# Designing a minibinder against a carrier domain-containing protein

The target is a carrier domain-containing protein, and the binder is a 76-residue minibinder with two helices.

Target sequence: MALTPHAAGRHRVRERRSATMSTAEEISTLLVANFGTDPLAIAPEVSLRHLRLDSLALEELRLIIEDRMGVDLDDVQLSSRDTVGRLVDLVHRKAAA

Starting binder: QLEKKLRRFLRRINKLIEEDVEKMEYFKRIPKKAKSPSSKKKFKKEFEKYVKRFYGIIRRILEKFERSIEELIKEQ

The site is a helical stretch of the target from S55 to D67, flanked by loop residues D54, D72 and D74. It is largely acidic, with L56 and L63 offering hydrophobic surface. Every structure and outcome here is computed, and none is measured.

Replacements are always in the binder. Each variant is compared with the current lead, initially the starting design.

## 1. L16Q and E19R

Problem: Binder L16 rests against target L56, while E19 only grazes target S55 and L56. What do L16Q and E19R do?

Solution: The variant ranks about level. Q16 makes only faint contact, but R19 packs against target L56 and forms a salt bridge with E59, so loss and gain may cancel.

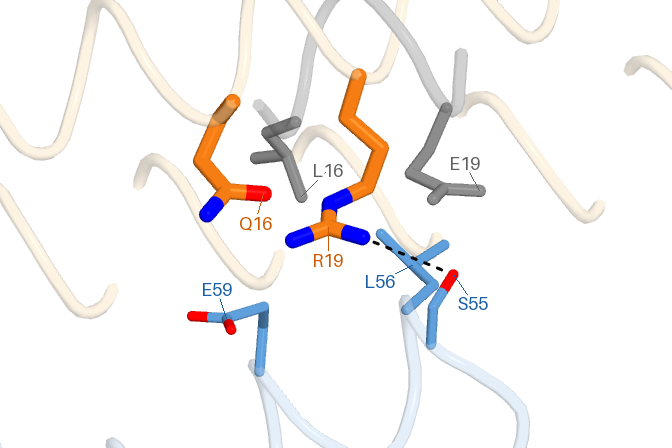
L16Q and E19R near target S55, L56 and E59, with old side chains gray, new ones orange and target residues blue. These views use one predicted model apiece and draw its polar contacts as dashes; the description keeps to bonds found in a majority of the models.

## 2. R8H and E19V

Problem: Binder R8 forms salt bridges with target D72 and D74, and E19 skims target S55 and L56. How do R8H and E19V fare?

Solution: The ranking hardly moves. H8 touches target D74 without the charge pairing. V19 settles against target S55 and L56 as binder L16 loses L56, apparently trading one hydrophobic contact for another.

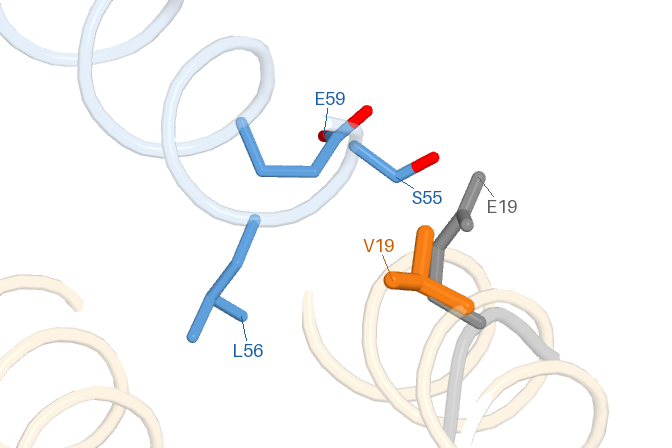
E19V near target S55, L56 and E59.

## 3. R8I and R60Q

Problem: Binder R8 pairs with target D72 and D74, while R60 lies against target L63 and pairs with D67. What follows from R8I and R60Q?

Solution: The variant ties, and the starting design remains the lead. I8 still touches target D74, and Q60 target L63. The lost salt bridges may be dispensable, or offset as binder R12 switches from target E66 to E59 and binder K15 hydrogen-bonds to the backbone of target L78.

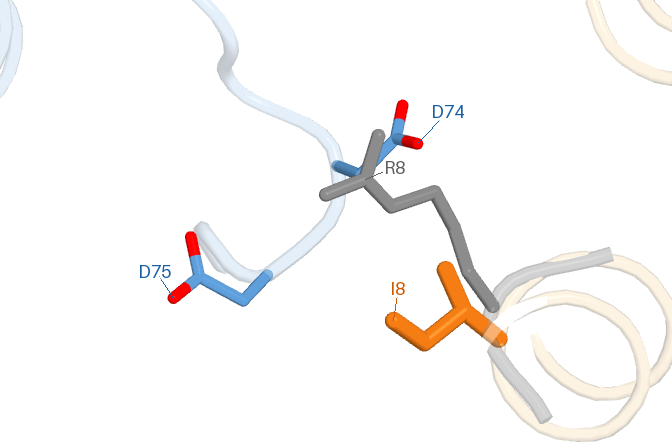
R8I beside target D74 and D75.

## 4. R11Y and R53F

Problem: Binder R11 pairs with target D74. R53 pairs with target D54 and E60 and leans on L56. What happens with R11Y and R53F?

Solution: This variant ranks lower, and its placement on the target is uncertain. Aromatic rings cannot form salt bridges, a likely cost on an acidic surface, though either replacement could be responsible.

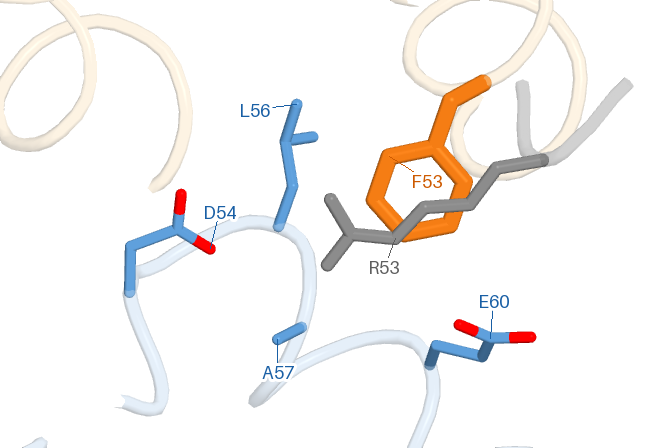
R53F near target D54, L56 and E60.

## 5. R53H and I57R

Problem: Binder R53 reaches target D54, L56 and E60, and I57 sits against target L56 and E60. Where do R53H and I57R leave the design?

Solution: It ranks far lower, with no reliable binding arrangement predicted. Histidine is shorter than arginine and mostly neutral, while R57 may be too bulky and charged for its place beside target L56.

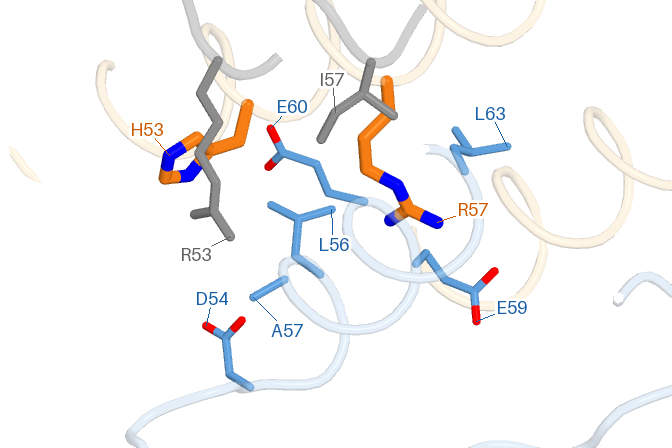
R53H and I57R near target D54, L56 and E60.

## 6. R8I and P31I

Problem: Binder R8 pairs with target D72 and D74, whereas P31 has no consistent target contact. What comes of R8I with P31I?

Solution: The variant ranks higher and becomes the current lead. I8 rests on target D74, I31 makes no lasting contact, and binder R12 loses target E66. Since R8I also appeared in a tie, removing a helix-disrupting proline is a plausible explanation, though untested alone.

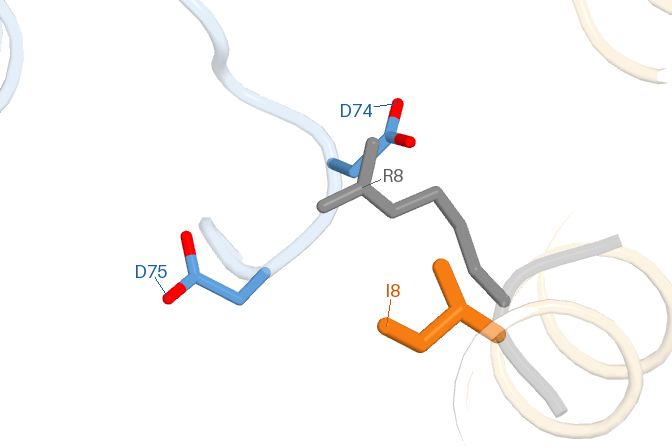
R8I next to target D74 and D75.

## 7. L16R and R53Q

Problem: In the current lead, L16 covers target L56 and E59, while R53 touches target L56 and pairs with E60. How do L16R and R53Q compare?

Solution: They rank far lower, and the model cannot place the binder with confidence. Likely costs are the new charge beside hydrophobic target L56 and the missing charge opposite E60.

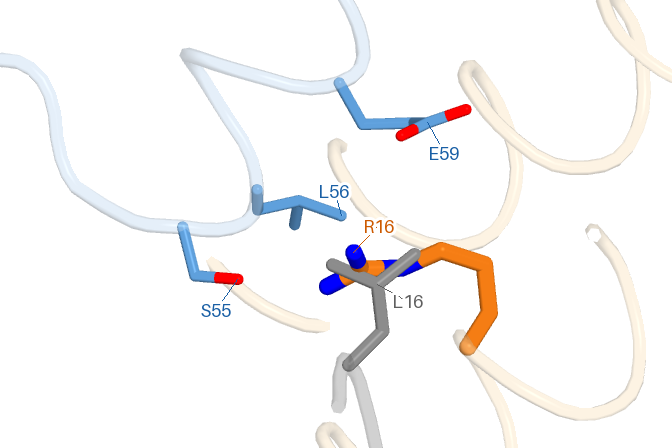
L16R near target S55, L56 and E59.

## 8. R12A and L16D

Problem: Binder R12 bridges target E59 and D74, despite lying against the like-charged target R62. L16 contacts target L56 and E59. What do R12A and L16D bring?

Solution: The variant ranks far lower, without a dependable pose. Alanine cannot make those salt bridges, and D16 probably repels target E59.

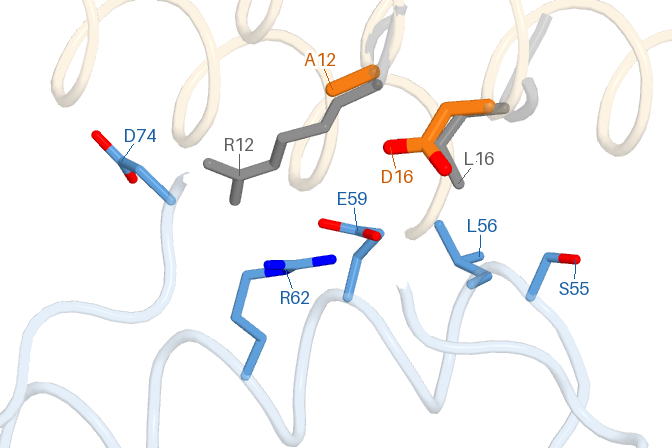
R12A and L16D near target L56, E59, R62 and D74, overlaid on the lead's pose.

## 9. L16H and I57K

Problem: Binder L16 and I57 both press on target L56, and also touch target E59 and E60, respectively. What is the effect of L16H and I57K?

Solution: The result ranks far lower, with its position unresolved. Both replacements put polar groups around target L56, which may weaken the hydrophobic packing there.

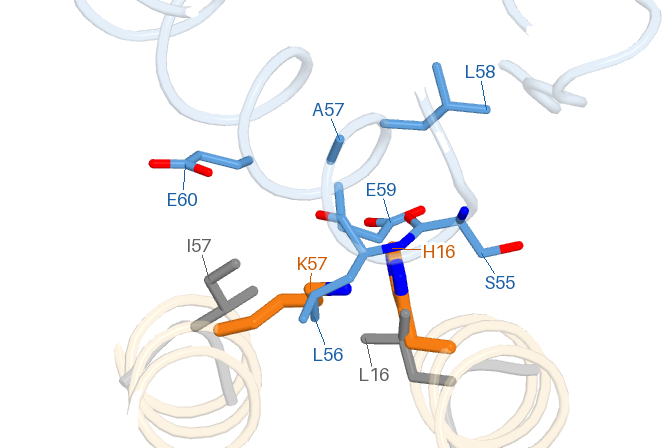
L16H and I57K near target L56, E59 and E60, overlaid on the lead's pose.

## 10. E19D and I57T

Problem: Binder E19 now hydrogen-bonds to target S55, and I57 contacts target L56 and E60. How does the design respond to E19D and I57T?

Solution: It ranks higher, and both replacements carry forward. The shorter D19 keeps the hydrogen bond and also packs against target S55. T57, branched like isoleucine, preserves the old contacts, and binder R60 gains a salt bridge to target D67. A closer fit may explain the gain.

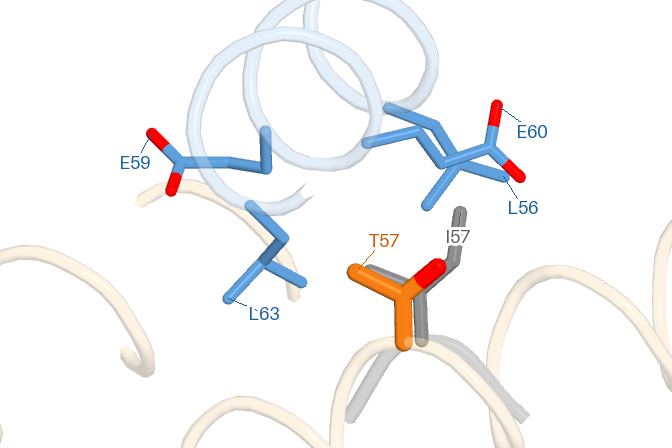
I57T near target L56, E60 and L63.

## 11. L2I and R67A

Problem: Neither binder L2 nor R67 holds a persistent target contact in the current lead. Do L2I and R67A matter?

Solution: The variant ranks higher and takes the lead. Neither new residue engages the target steadily. Binder K5 gains a salt bridge to target D74 while T57 loses target E60, but these shifts do not clearly explain the result.

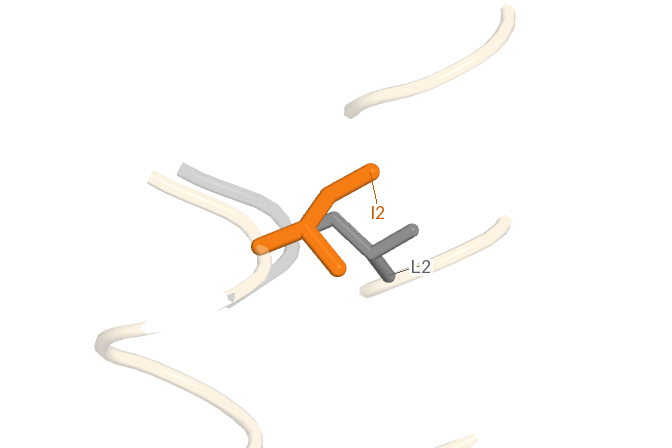
L2I, with no target residue close enough to draw.

## 12. K23E and R53D

Problem: Binder K23 pairs with target D54, and R53 pairs with target E60 while touching L56. What happens under K23E and R53D?

Solution: The design ranks far lower, and no trustworthy pose emerges. Both replacements reverse a charge, probably turning attraction to the target's acids into repulsion.

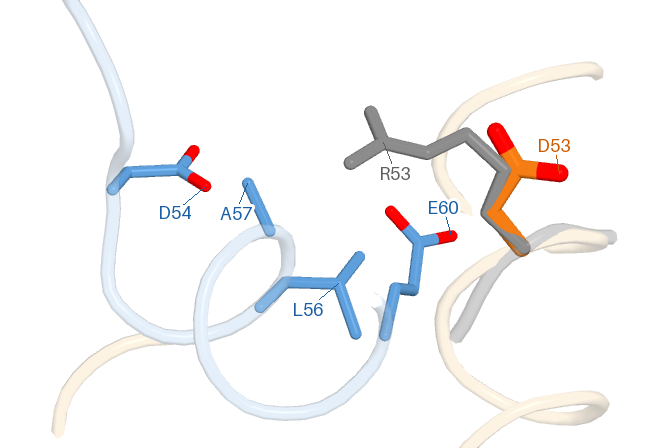
R53D near target D54, L56 and E60, overlaid on the lead's pose.

## 13. Y50F and R53L

Problem: Binder Y50 and R53 both lie against target L56, and R53 also pairs with target E60. How do Y50F and R53L perform?

Solution: Together they rank far lower. Both still touch target L56, but the E60 salt bridge is gone, a likely cause. Binder D20 also takes over D19's hydrogen bond to target S55, and binder K5 gains a pairing with target D72.

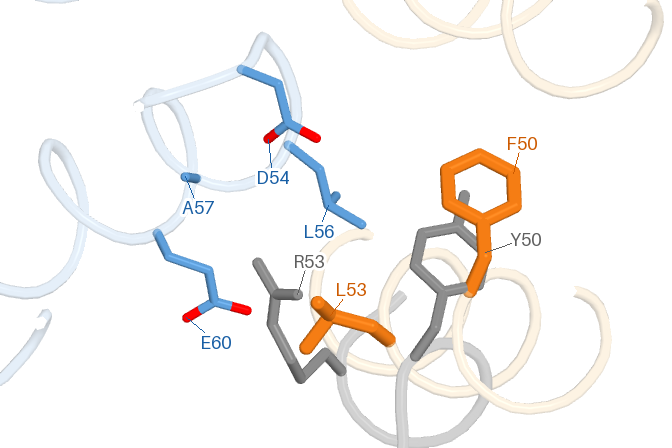
Y50F and R53L near target D54, L56 and E60.

## 14. D20A and S68K

Problem: Binder D20 and S68 have no regular partners on the target. What do D20A and S68K change?

Solution: This variant ranks higher and becomes the current lead. K68 forms salt bridges with target D72 and D74, although binder I8 and F54 lose contact with target D75 and L56, respectively. The new pairing probably helps, and A20, without a steady contact itself, may contribute by removing negative charge.

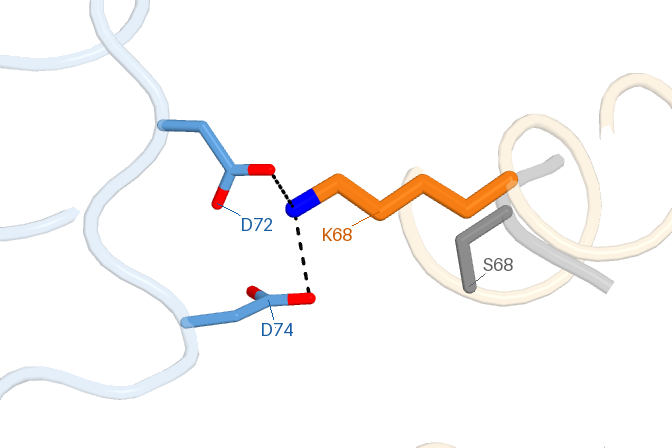
S68K beside target D72 and D74.

## 15. R12L and D19S

Problem: Binder R12 pairs with target E59 and D74 beside R62, and D19 packs against and hydrogen-bonds to target S55. What results from R12L and D19S?

Solution: The pair ranks lower. L12 only packs against target E59, and S19 keeps just the hydrogen bond. These losses seem to outweigh any relief from repulsion by target R62.

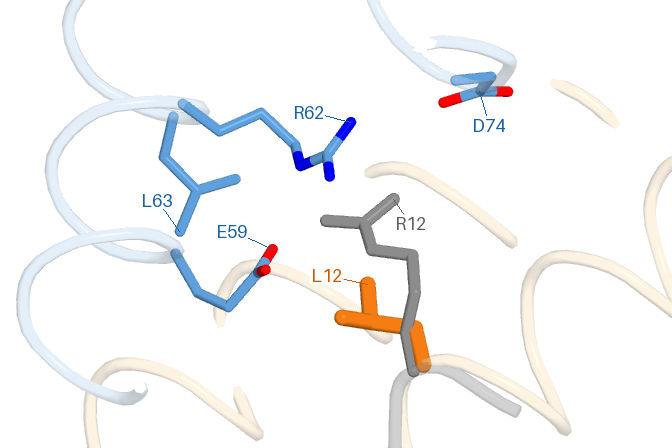
R12L near target E59, R62 and D74.

## 16. L16N and R53K

Problem: Binder L16 contacts target L56 and E59, while R53 lies along target L56 and E60, pairing with the latter. Where do L16N and R53K rank?

Solution: They rank far lower. N16 loses target L56, and K53 keeps its packing but misses the E60 salt bridge. Positive charge alone may not suffice at 53, though N16 could also explain the drop.

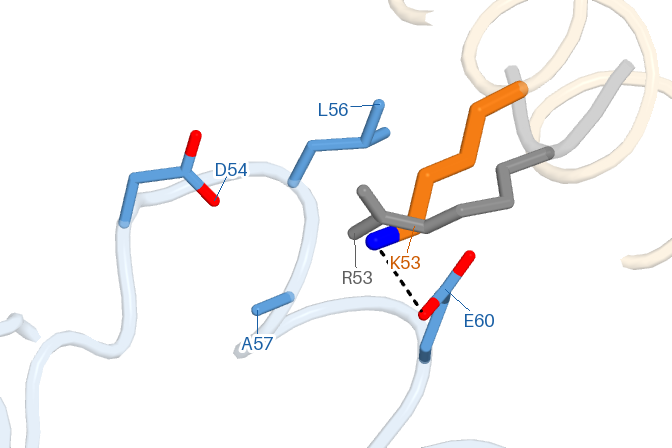
R53K near target D54, L56 and E60.

## 17. R53I and K68H

Problem: Binder R53 pairs with target E60, and K68 with target D72 and D74. What do R53I and K68H do?

Solution: The variant ranks lower. I53 packs against target L56 and E60 without a salt bridge, and H68 has no stable contact. Lost charge pairing is the likely reason, even though binder K5 picks up target D72.

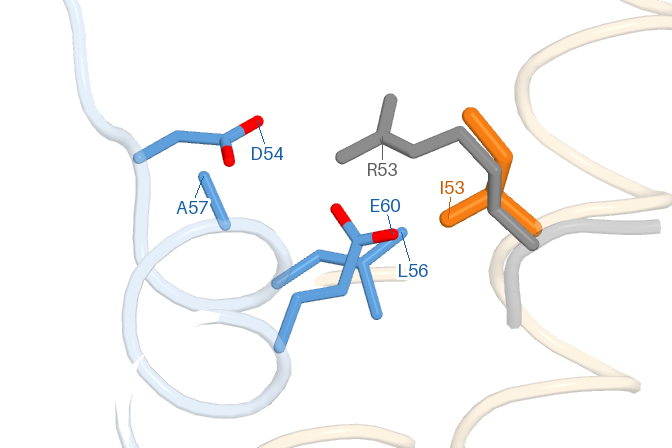
R53I near target D54, L56 and E60.

## What this target wants

The best design is variant 14, which carries L2I, R8I, E19D, D20A, P31I, I57T, R67A and S68K. It ranks far higher than the start, with a confidently predicted interface.

Final binder: QIEKKLRIFLRRINKLIEDAVEKMEYFKRIIKKAKSPSSKKKFKKEFEKYVKRFYGTIRRILEKFEAKIEELIKEQ

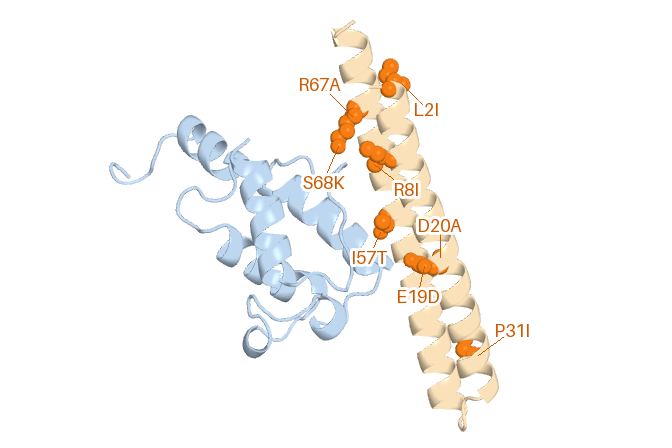
The final complex, with the target pale blue, the binder pale orange and side chains that differ from the start as orange spheres.

The predictions favor hydrophobic packing surrounded by positive charge. Binder L16, Y50, R53 and T57 gather around target L56, while binder R60, I61 and K64 cover target L63. Position 57 suits a compact, branched side chain, and aspartate at 19 fits against target S55.

Long, basic side chains meet the target's acids: binder R12 pairs with E59 and D74, K23 with D54, R53 with E60, K64 with E66 and D67, and K68 with D72 and D74. Position 8 can do without its charge, and isoleucine at 31 may support the helix.

Replacements always came in pairs, so individual effects remain inferences. Still, every variant that replaces R53 or R12 ranks lower, as does every one with arginine or lysine at 57. Polar or charged residues at 16 also fare poorly, apart from glutamine accompanied by R19. The predictions favor avoiding these changes and keeping new negative charge away from the target's acids.